Researcher: How can a small helical binder cover a patch of aromatic and leucine side chains while accommodating the charged residues around it? The target is a trehalase-like N-terminal domain-containing protein from Actinomadura, possibly just one domain of it.

Target sequence: MVNDPGGPYSMPKALRDYAFIADGERGVLVGPHGEFAWMCFPHWDSAPAFASLLGGPGSYLVQPVSERFVWGGYYADRGLVWNSRWVTGEGSIVECREALARPARRDRAVLLRRCRAPPGCPRCSTFSPAAPGCTASTTTTRPGRPTAAAP

Starting minibinder, 71 residues: HDEDEENIRVMRMKIRRWLRKSRAKARKVRARMAKIRKSGGSEKELKKLGEYLTAIMLFMSILRRILKDLQ

Predicted starting complex, target first:
């Protein structure tokens, strides 16, 4: 299989299969299975809160439930903000905007994954950082739903 | 069009800054390992620092690849 995005293997993905998001203080590598593969926390030179890049602890995984998918994406806005885009074997498109929010507190990190998925295409989500102070906001909306800014 | 070029330039600049910081961290880790070796310190601590250094080097390799893809 030329592309096997959900297949098992024992080594890190090819180097071209990662994206990087950052908020100026922290940076996160986003892997092709929907994992946050590497993030030092609370500072850029601290121990990692997510270390799966080398098989270490910490997990934040968001991916389609489908057994087969192809991952890609694009950068958006004027920062290091990533938009994951999966095309599933069933032909569904799942998108997820990945960002680090600017937290109100310096000792916290807020990790945002805002996804859009069609009805009947559920998402799998896991969050288990290796350090305290990380908070995840994982949300999913359906396509075609009117987007209204709540005042 | 000009906004897309500016966005890429800013992204590359930010990634380059991250690479500079990572090189500095790698230097600090190497210096710490050298101190431990000279003083006869813990082999277990040396192994952990070596794994951390490997992670830093892989992180930098990934960032360099992203820089290349953004050209």
């Amino acid at each position: 299989m030329v592309n096997d995005p959900g297949g098992p293997y024992s080594m890190p993905k090819a180097l071209r299969d990662y994206a990087f998001i950052a908020d100026g203080e922290r940076g996160v590598l986003v892997g092709p299975h929907g994992e946050f593969a590497w993030m030092c926390f609370p500072h850029w030179d601290s121990a990692p809160a997510f270390a799966s890049l080398l098989g270490g602890p910490g997990s934040y995984l968001v991916q389609p439930v489908s057994e087969r998918f192809v991952w890609g994406g694009y950068y958006a806005d004027r920062g290091l903000v990533w938009n994951s885009r999966w095309v599933t074997g069933e032909g569904s498109i799942v998108e997820c905007r990945e960002a680090l929010a600017r937290p109100a507190r310096r000792d916290r990190a807020v990790l945002l994954r805002r996804c859009r998925a069609p009805p009947g295409c559920p998402r799998c989500s896991t969050f288990s950082p290796a350090a305290p102070g990380c908070t995840a906001s994982t949300t999913t909306t359906r396509p075609g739903r009117p987007t209204a800014a709540a005042p | 069009h000009d906004e897309d070029e500016e966005n890429i330039r800013v992204m590359r600049m930010k990634i380059r800054r991250w690479l500079r910081k990572s090189r500095a961290k790698a230097r600090k880790v190497r210096a710490r390992m050298a101190k431990i070796r000279k003083s006869g310190g813990s082999e277990k601590e040396l192994k952990k620092l070596g794994e951390y250094l490997t992670a830093i080097m892989l992180f930098m390799s990934i960032l360099r690849r992203i820089l290349k893809d953004l050209q």

Modeller: Two binder helices share the job. The first lays Trp18 against target residues including Phe20 and Trp44, and the second contributes Phe59, Ile62 and Ile66. Every structure and effect discussed here is a model's prediction, untested by experiment.

Researcher: Taking the best binder so far as the parent sequence each time, what does Glu3Tyr do?

Modeller: It is predicted to be very harmful. The variant has no reliable placement on the target, yet Glu3 makes no steady contact, so the contacts don't explain it.

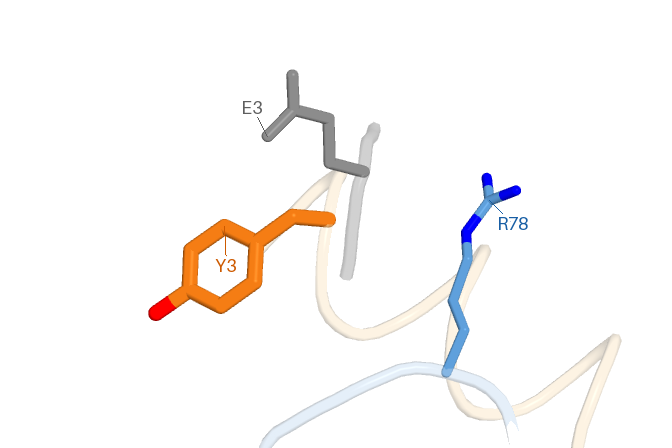
Binder Glu3Tyr near target Arg78, with the old side chain gray, the new one orange and target residues blue. These views use one predicted model apiece and draw its polar contacts as dashes; the text goes by what most predictions agree on, which may be fewer bonds.

Researcher: And Lys21Ser with Glu51Trp?

Modeller: The calculation strongly disfavors the pair. In the parent, Lys21 rests on target Trp44 and Glu51 grazes target Leu54; the variant's position is uncertain. Either shortening the lysine or adding a bulky ring could be responsible.

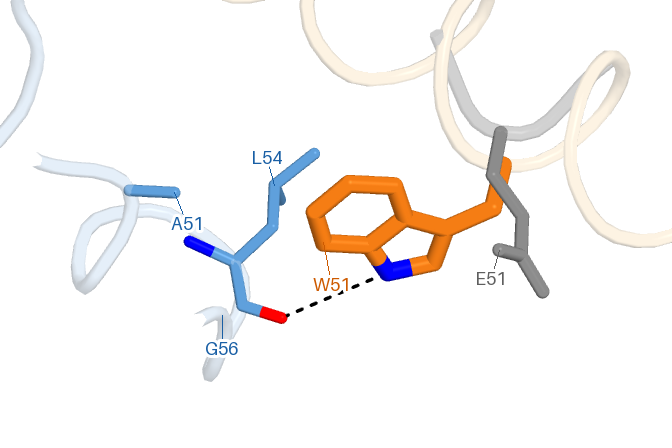
Binder Glu51Trp with target Ala51, Leu54 and Gly56.

Researcher: What about Ile66Gln?

Modeller: This is predicted to be very harmful. Isoleucine's packing against target Ala19 and Phe20 gives way to a hydrogen bond with the backbone of target Tyr18. Binder Asn7 and Ile15 also lose contact with target Arg78 and Leu80, respectively. The polar bond probably cannot repay the lost hydrophobic contact.

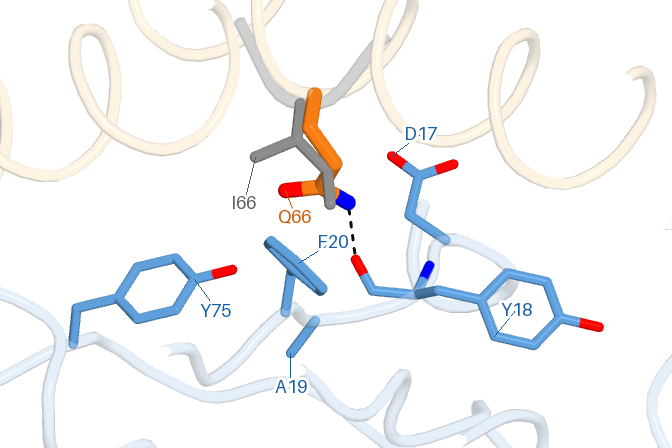
Binder Ile66Gln with target Tyr18, Ala19 and Phe20.

Researcher: How do Lys21Glu and Ala55Gly fare together?

Modeller: They are heavily disfavored, and the calculation finds no convincing arrangement. Glutamate may suit target Trp44 less than lysine does, while glycine removes the methyl touching target Trp38 and Leu54 and tends to loosen helices. Their effects can't be separated.

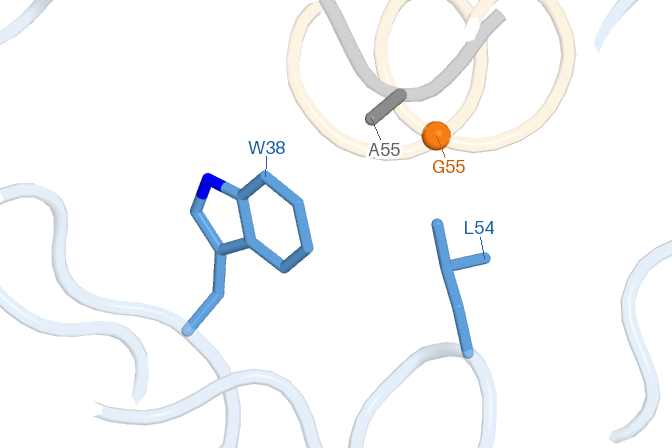
Binder Ala55Gly with target Trp38 and Leu54.

Researcher: What happens with Glu51Asp?

Modeller: It is predicted to be harmless, without any gain, so the parent sequence stays. Both acids only brush target Leu54, which may be why length matters little.

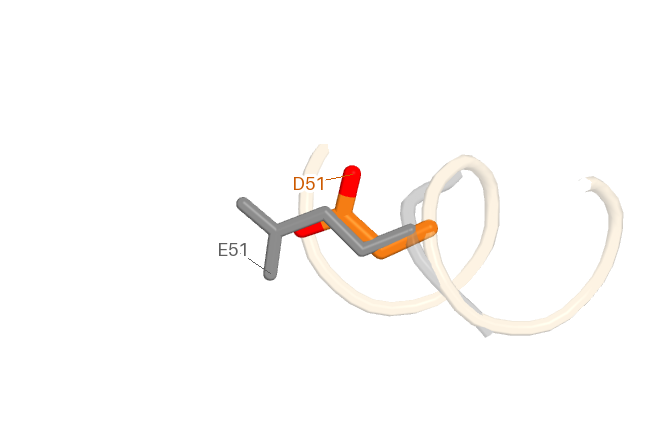
Binder Glu51Asp, with no target residue near enough to draw.

Researcher: And Glu6Leu?

Modeller: The calculation disfavors it. Either side chain only skims target Arg78, though leucine gives up a negative charge that may complement the arginine.

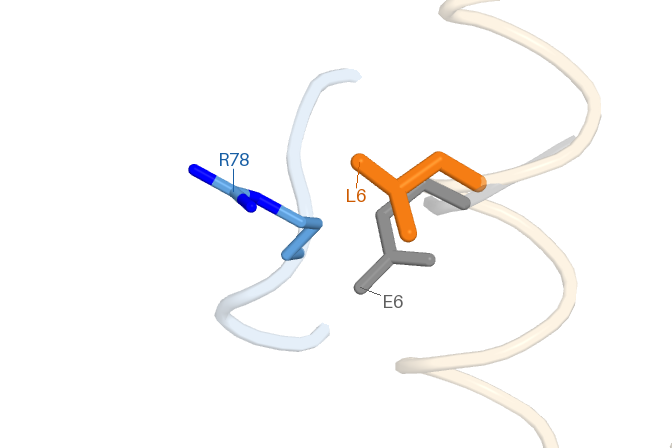
Binder Glu6Leu beside target Arg78.

Researcher: What of Lys38Ala with Tyr52Gln?

Modeller: Together they are predicted to be helpful, and both enter the parent sequence. Position 38 has no steady target contact either way. Tyr52's hydrogen bond to the backbone of target Ser46 is replaced by a faint glutamine contact with target Asp45, and binder Ala55 leaves target Leu54. These losses don't explain the gain, and this variant alone cannot assign the credit.

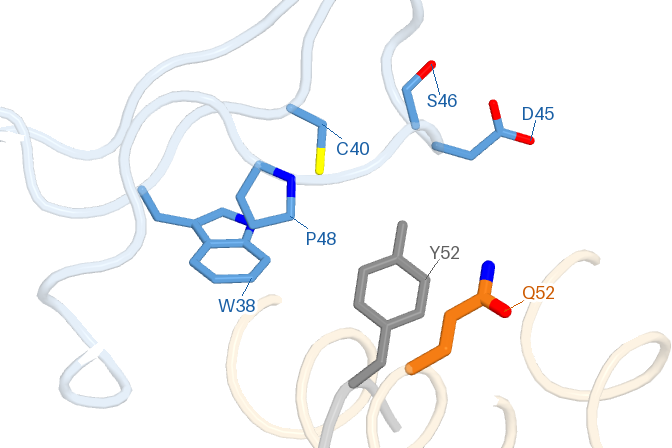
Binder Tyr52Gln with target Trp38, Asp45 and Ser46.

Researcher: How does Ser22Met do?

Modeller: It is strongly disfavored by the calculation. Methionine lies against target Trp44, which serine hardly reaches, so added contact is no guarantee of improvement. It might crowd binder Trp18, Lys21 and Lys25, which share that ring.

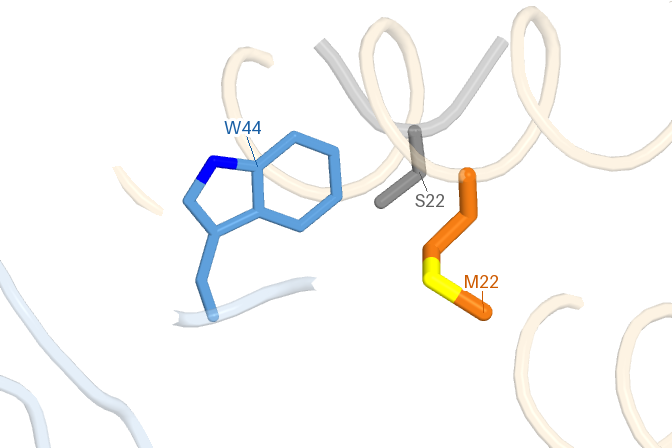
Binder Ser22Met beside target Trp44.

Researcher: And Asp69Gln?

Modeller: That substitution is predicted to be very harmful. Asp69 sits near the like charge of target Asp17, so neutralizing it might seem useful, yet the variant has no dependable docking position. The contacts offer no explanation.

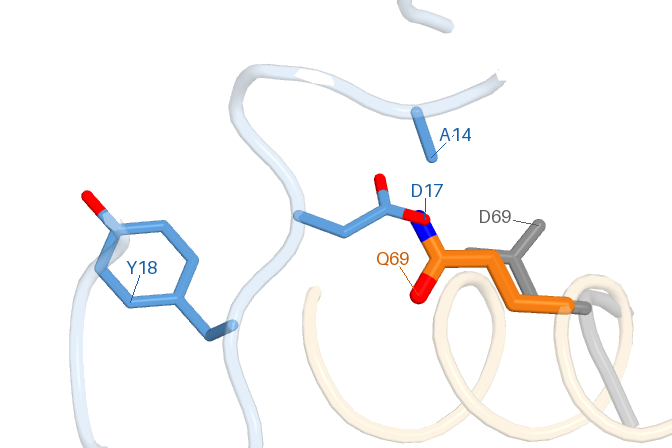
Binder Asp69Gln, overlaid on the parent's pose, with target Ala14, Asp17 and Tyr18.

Researcher: What about Ile66Thr with Asp69Glu?

Modeller: The calculation strongly disfavors them and cannot place the variant reliably. Threonine offers less hydrophobic surface where isoleucine meets target Tyr18 and Ala19, while glutamate retains the charge that lies near target Asp17 in the parent. The first echoes Ile66Gln, but either could contribute.

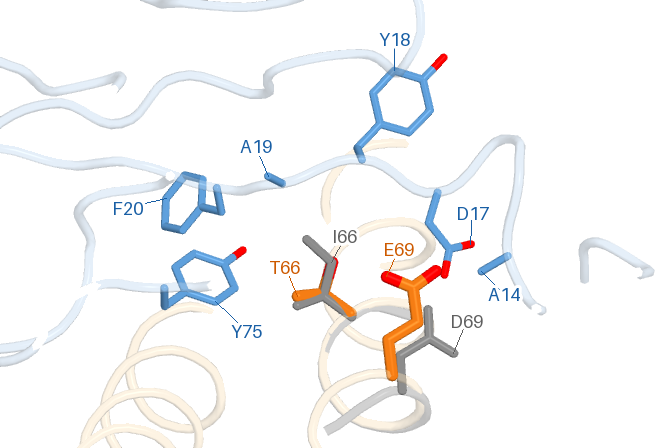
Binder Ile66Thr and Asp69Glu, overlaid on the parent's pose, with target Asp17, Tyr18 and Ala19.

Researcher: And Ala55Phe with Phe59Tyr?

Modeller: This pair is predicted to be very harmful. Both parent residues touch target Trp38, and Phe59 also meets target Phe20 and Leu29; the variant has no well-defined fit. Extra bulk, a hydroxyl in hydrophobic surroundings, or both may be to blame.

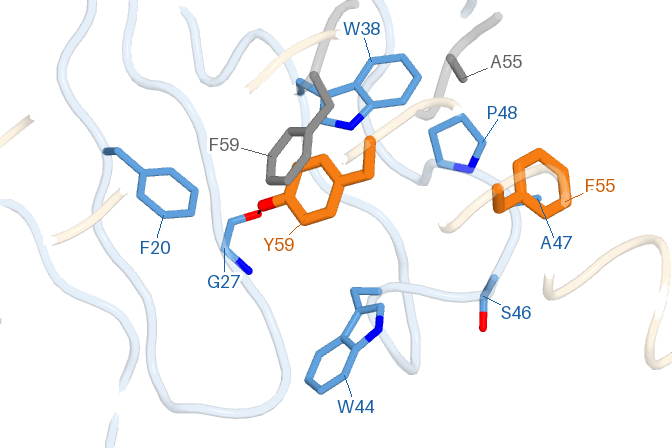
Binder Ala55Phe and Phe59Tyr with target Phe20, Trp38 and Trp44.

Researcher: What does Met11Gln do?

Modeller: It is favored by the calculation and joins the parent sequence. Glutamine keeps methionine's contacts with target Tyr75 and Leu80, drops target Gly79, and hydrogen-bonds to the backbone of target Asp77. It plausibly suits this loop because its methylenes still pack while its amide finds a partner.

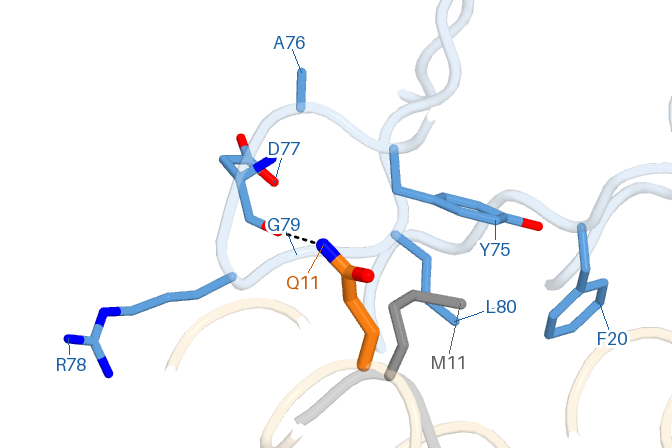
Binder Met11Gln with target Tyr75, Asp77 and Leu80.

Researcher: How about Arg65Lys with Ile66Met?

Modeller: The combination is predicted to be very harmful. Arg65 only grazes target Arg16, whereas lysine forms a salt bridge with target Asp17, and binder Lys14 gains a hydrogen bond to the backbone of target Arg78. Methionine keeps contact with target Tyr18, Ala19 and Phe20, but both it and binder Leu70 lose target Tyr75. That lost packing may outweigh the polar gains, though neither substitution is isolated.

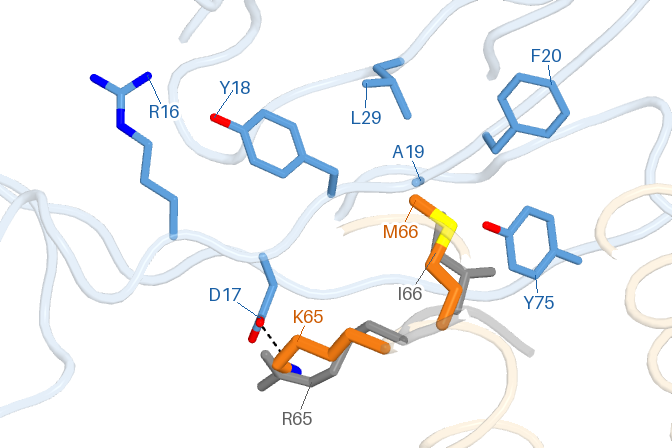
Binder Arg65Lys and Ile66Met with target Arg16, Asp17, Phe20 and Tyr75.

Researcher: And Gln52Tyr?

Modeller: The calculation disfavors this reversal, although a light touch on target Asp45 becomes a hydrogen bond to its backbone. Because binder Ala38 stays, this isolates a preference for glutamine over tyrosine, which the contacts leave unexplained.

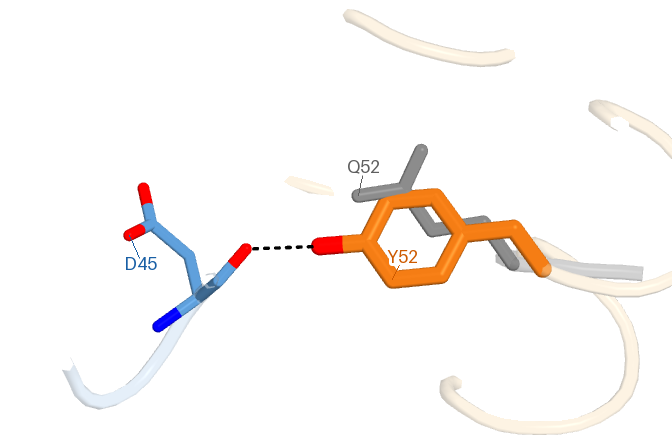
Binder Gln52Tyr beside target Asp45.

Researcher: What comes of Glu6Asp with Leu63Phe?

Modeller: They are predicted to be very harmful, leaving no trustworthy placement. In the current parent, Glu6 lies along target Arg78 and forms a salt bridge with it, while Leu63 meets target Phe20. Aspartate may fall short, or phenylalanine may be too large.

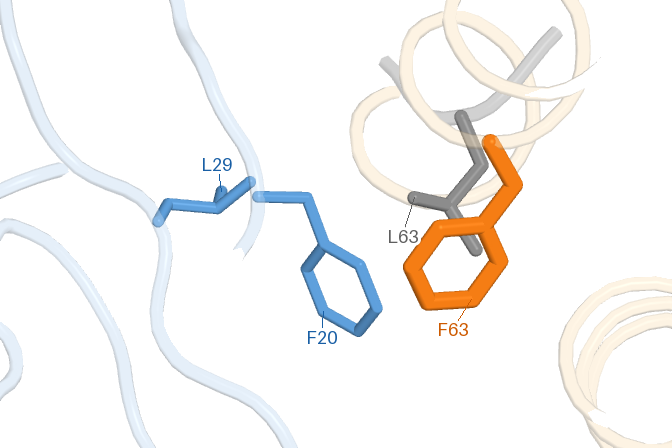
Binder Leu63Phe with target Phe20 and Leu29.

Researcher: And Lys14Met?

Modeller: It is predicted to be neutral and isn't carried forward. Methionine keeps lysine's contact with target Leu80 and adds target Gly79, suggesting that the charge is dispensable here.

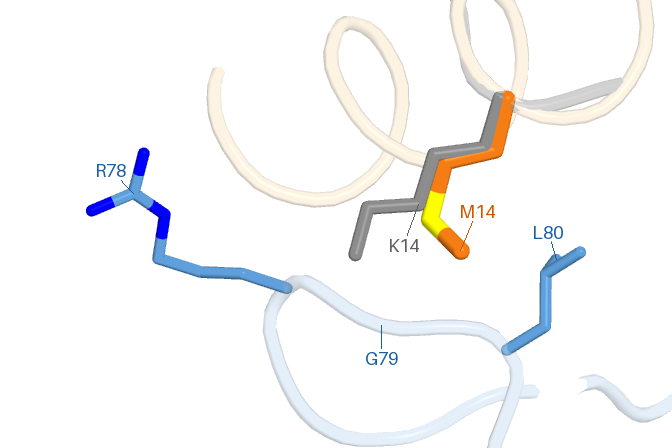
Binder Lys14Met with target Arg78, Gly79 and Leu80.

Researcher: What about Arg17His with Lys21Pro?

Modeller: The calculation heavily disfavors this variant. Position 17 has no steady target contact before or after, and proline still touches target Trp44, but binder Lys25 loses its packing and salt bridge with target Asp45. Proline may distort the helix, though histidine's share is unknown.

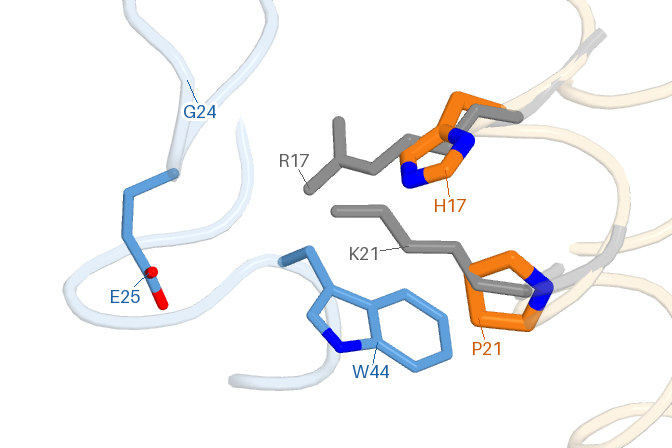
Binder Arg17His and Lys21Pro with target Gly24, Glu25 and Trp44.

Researcher: Which design comes out best overall?

Modeller: The one carrying Met11Gln, Lys38Ala and Tyr52Gln, which is strongly favored over the start and has a confidently predicted interface.

Final sequence: HDEDEENIRVQRMKIRRWLRKSRAKARKVRARMAKIRASGGSEKELKKLGEQLTAIMLFMSILRRILKDLQ

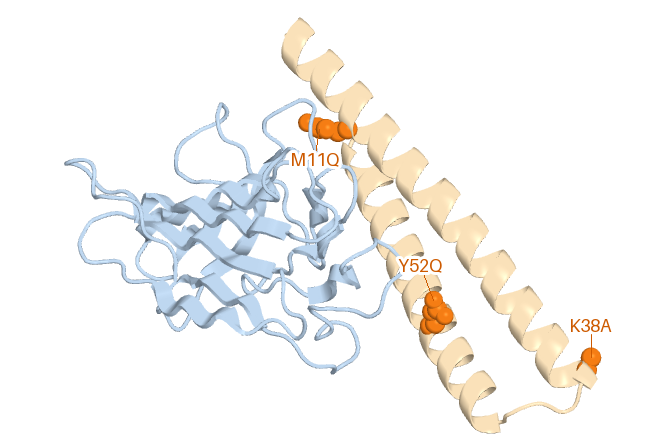
The final complex, with the target pale blue, the binder pale orange and side chains that differ from the start as orange spheres.

Researcher: So what does this target want from a binder?

Modeller: The predictions favor a hydrophobic center with polar partners at its edges. Binder Trp18, Phe59 and Leu63 gather around target Phe20, small Ala55 meets target Trp38, and Leu58 and Ile62 cover target Leu53. Binder position 66 is best served by isoleucine among the residues tried, reaching target Tyr75 alongside Leu70.

At the edges, they favor glutamine at binder positions 11 and 52 and glutamate at 6, facing target Arg78. The best design also keeps Lys21 on target Trp44 and Lys25 paired with target Asp45. Binder position 14 tolerates methionine, and 51 aspartate.

They argue against glutamine at binder position 66 or 69, methionine at 22 and tyrosine at 3. Less certainly, since the evidence comes from paired substitutions, they discourage enlarging 55, 59 or 63 and putting glycine or proline within the helices.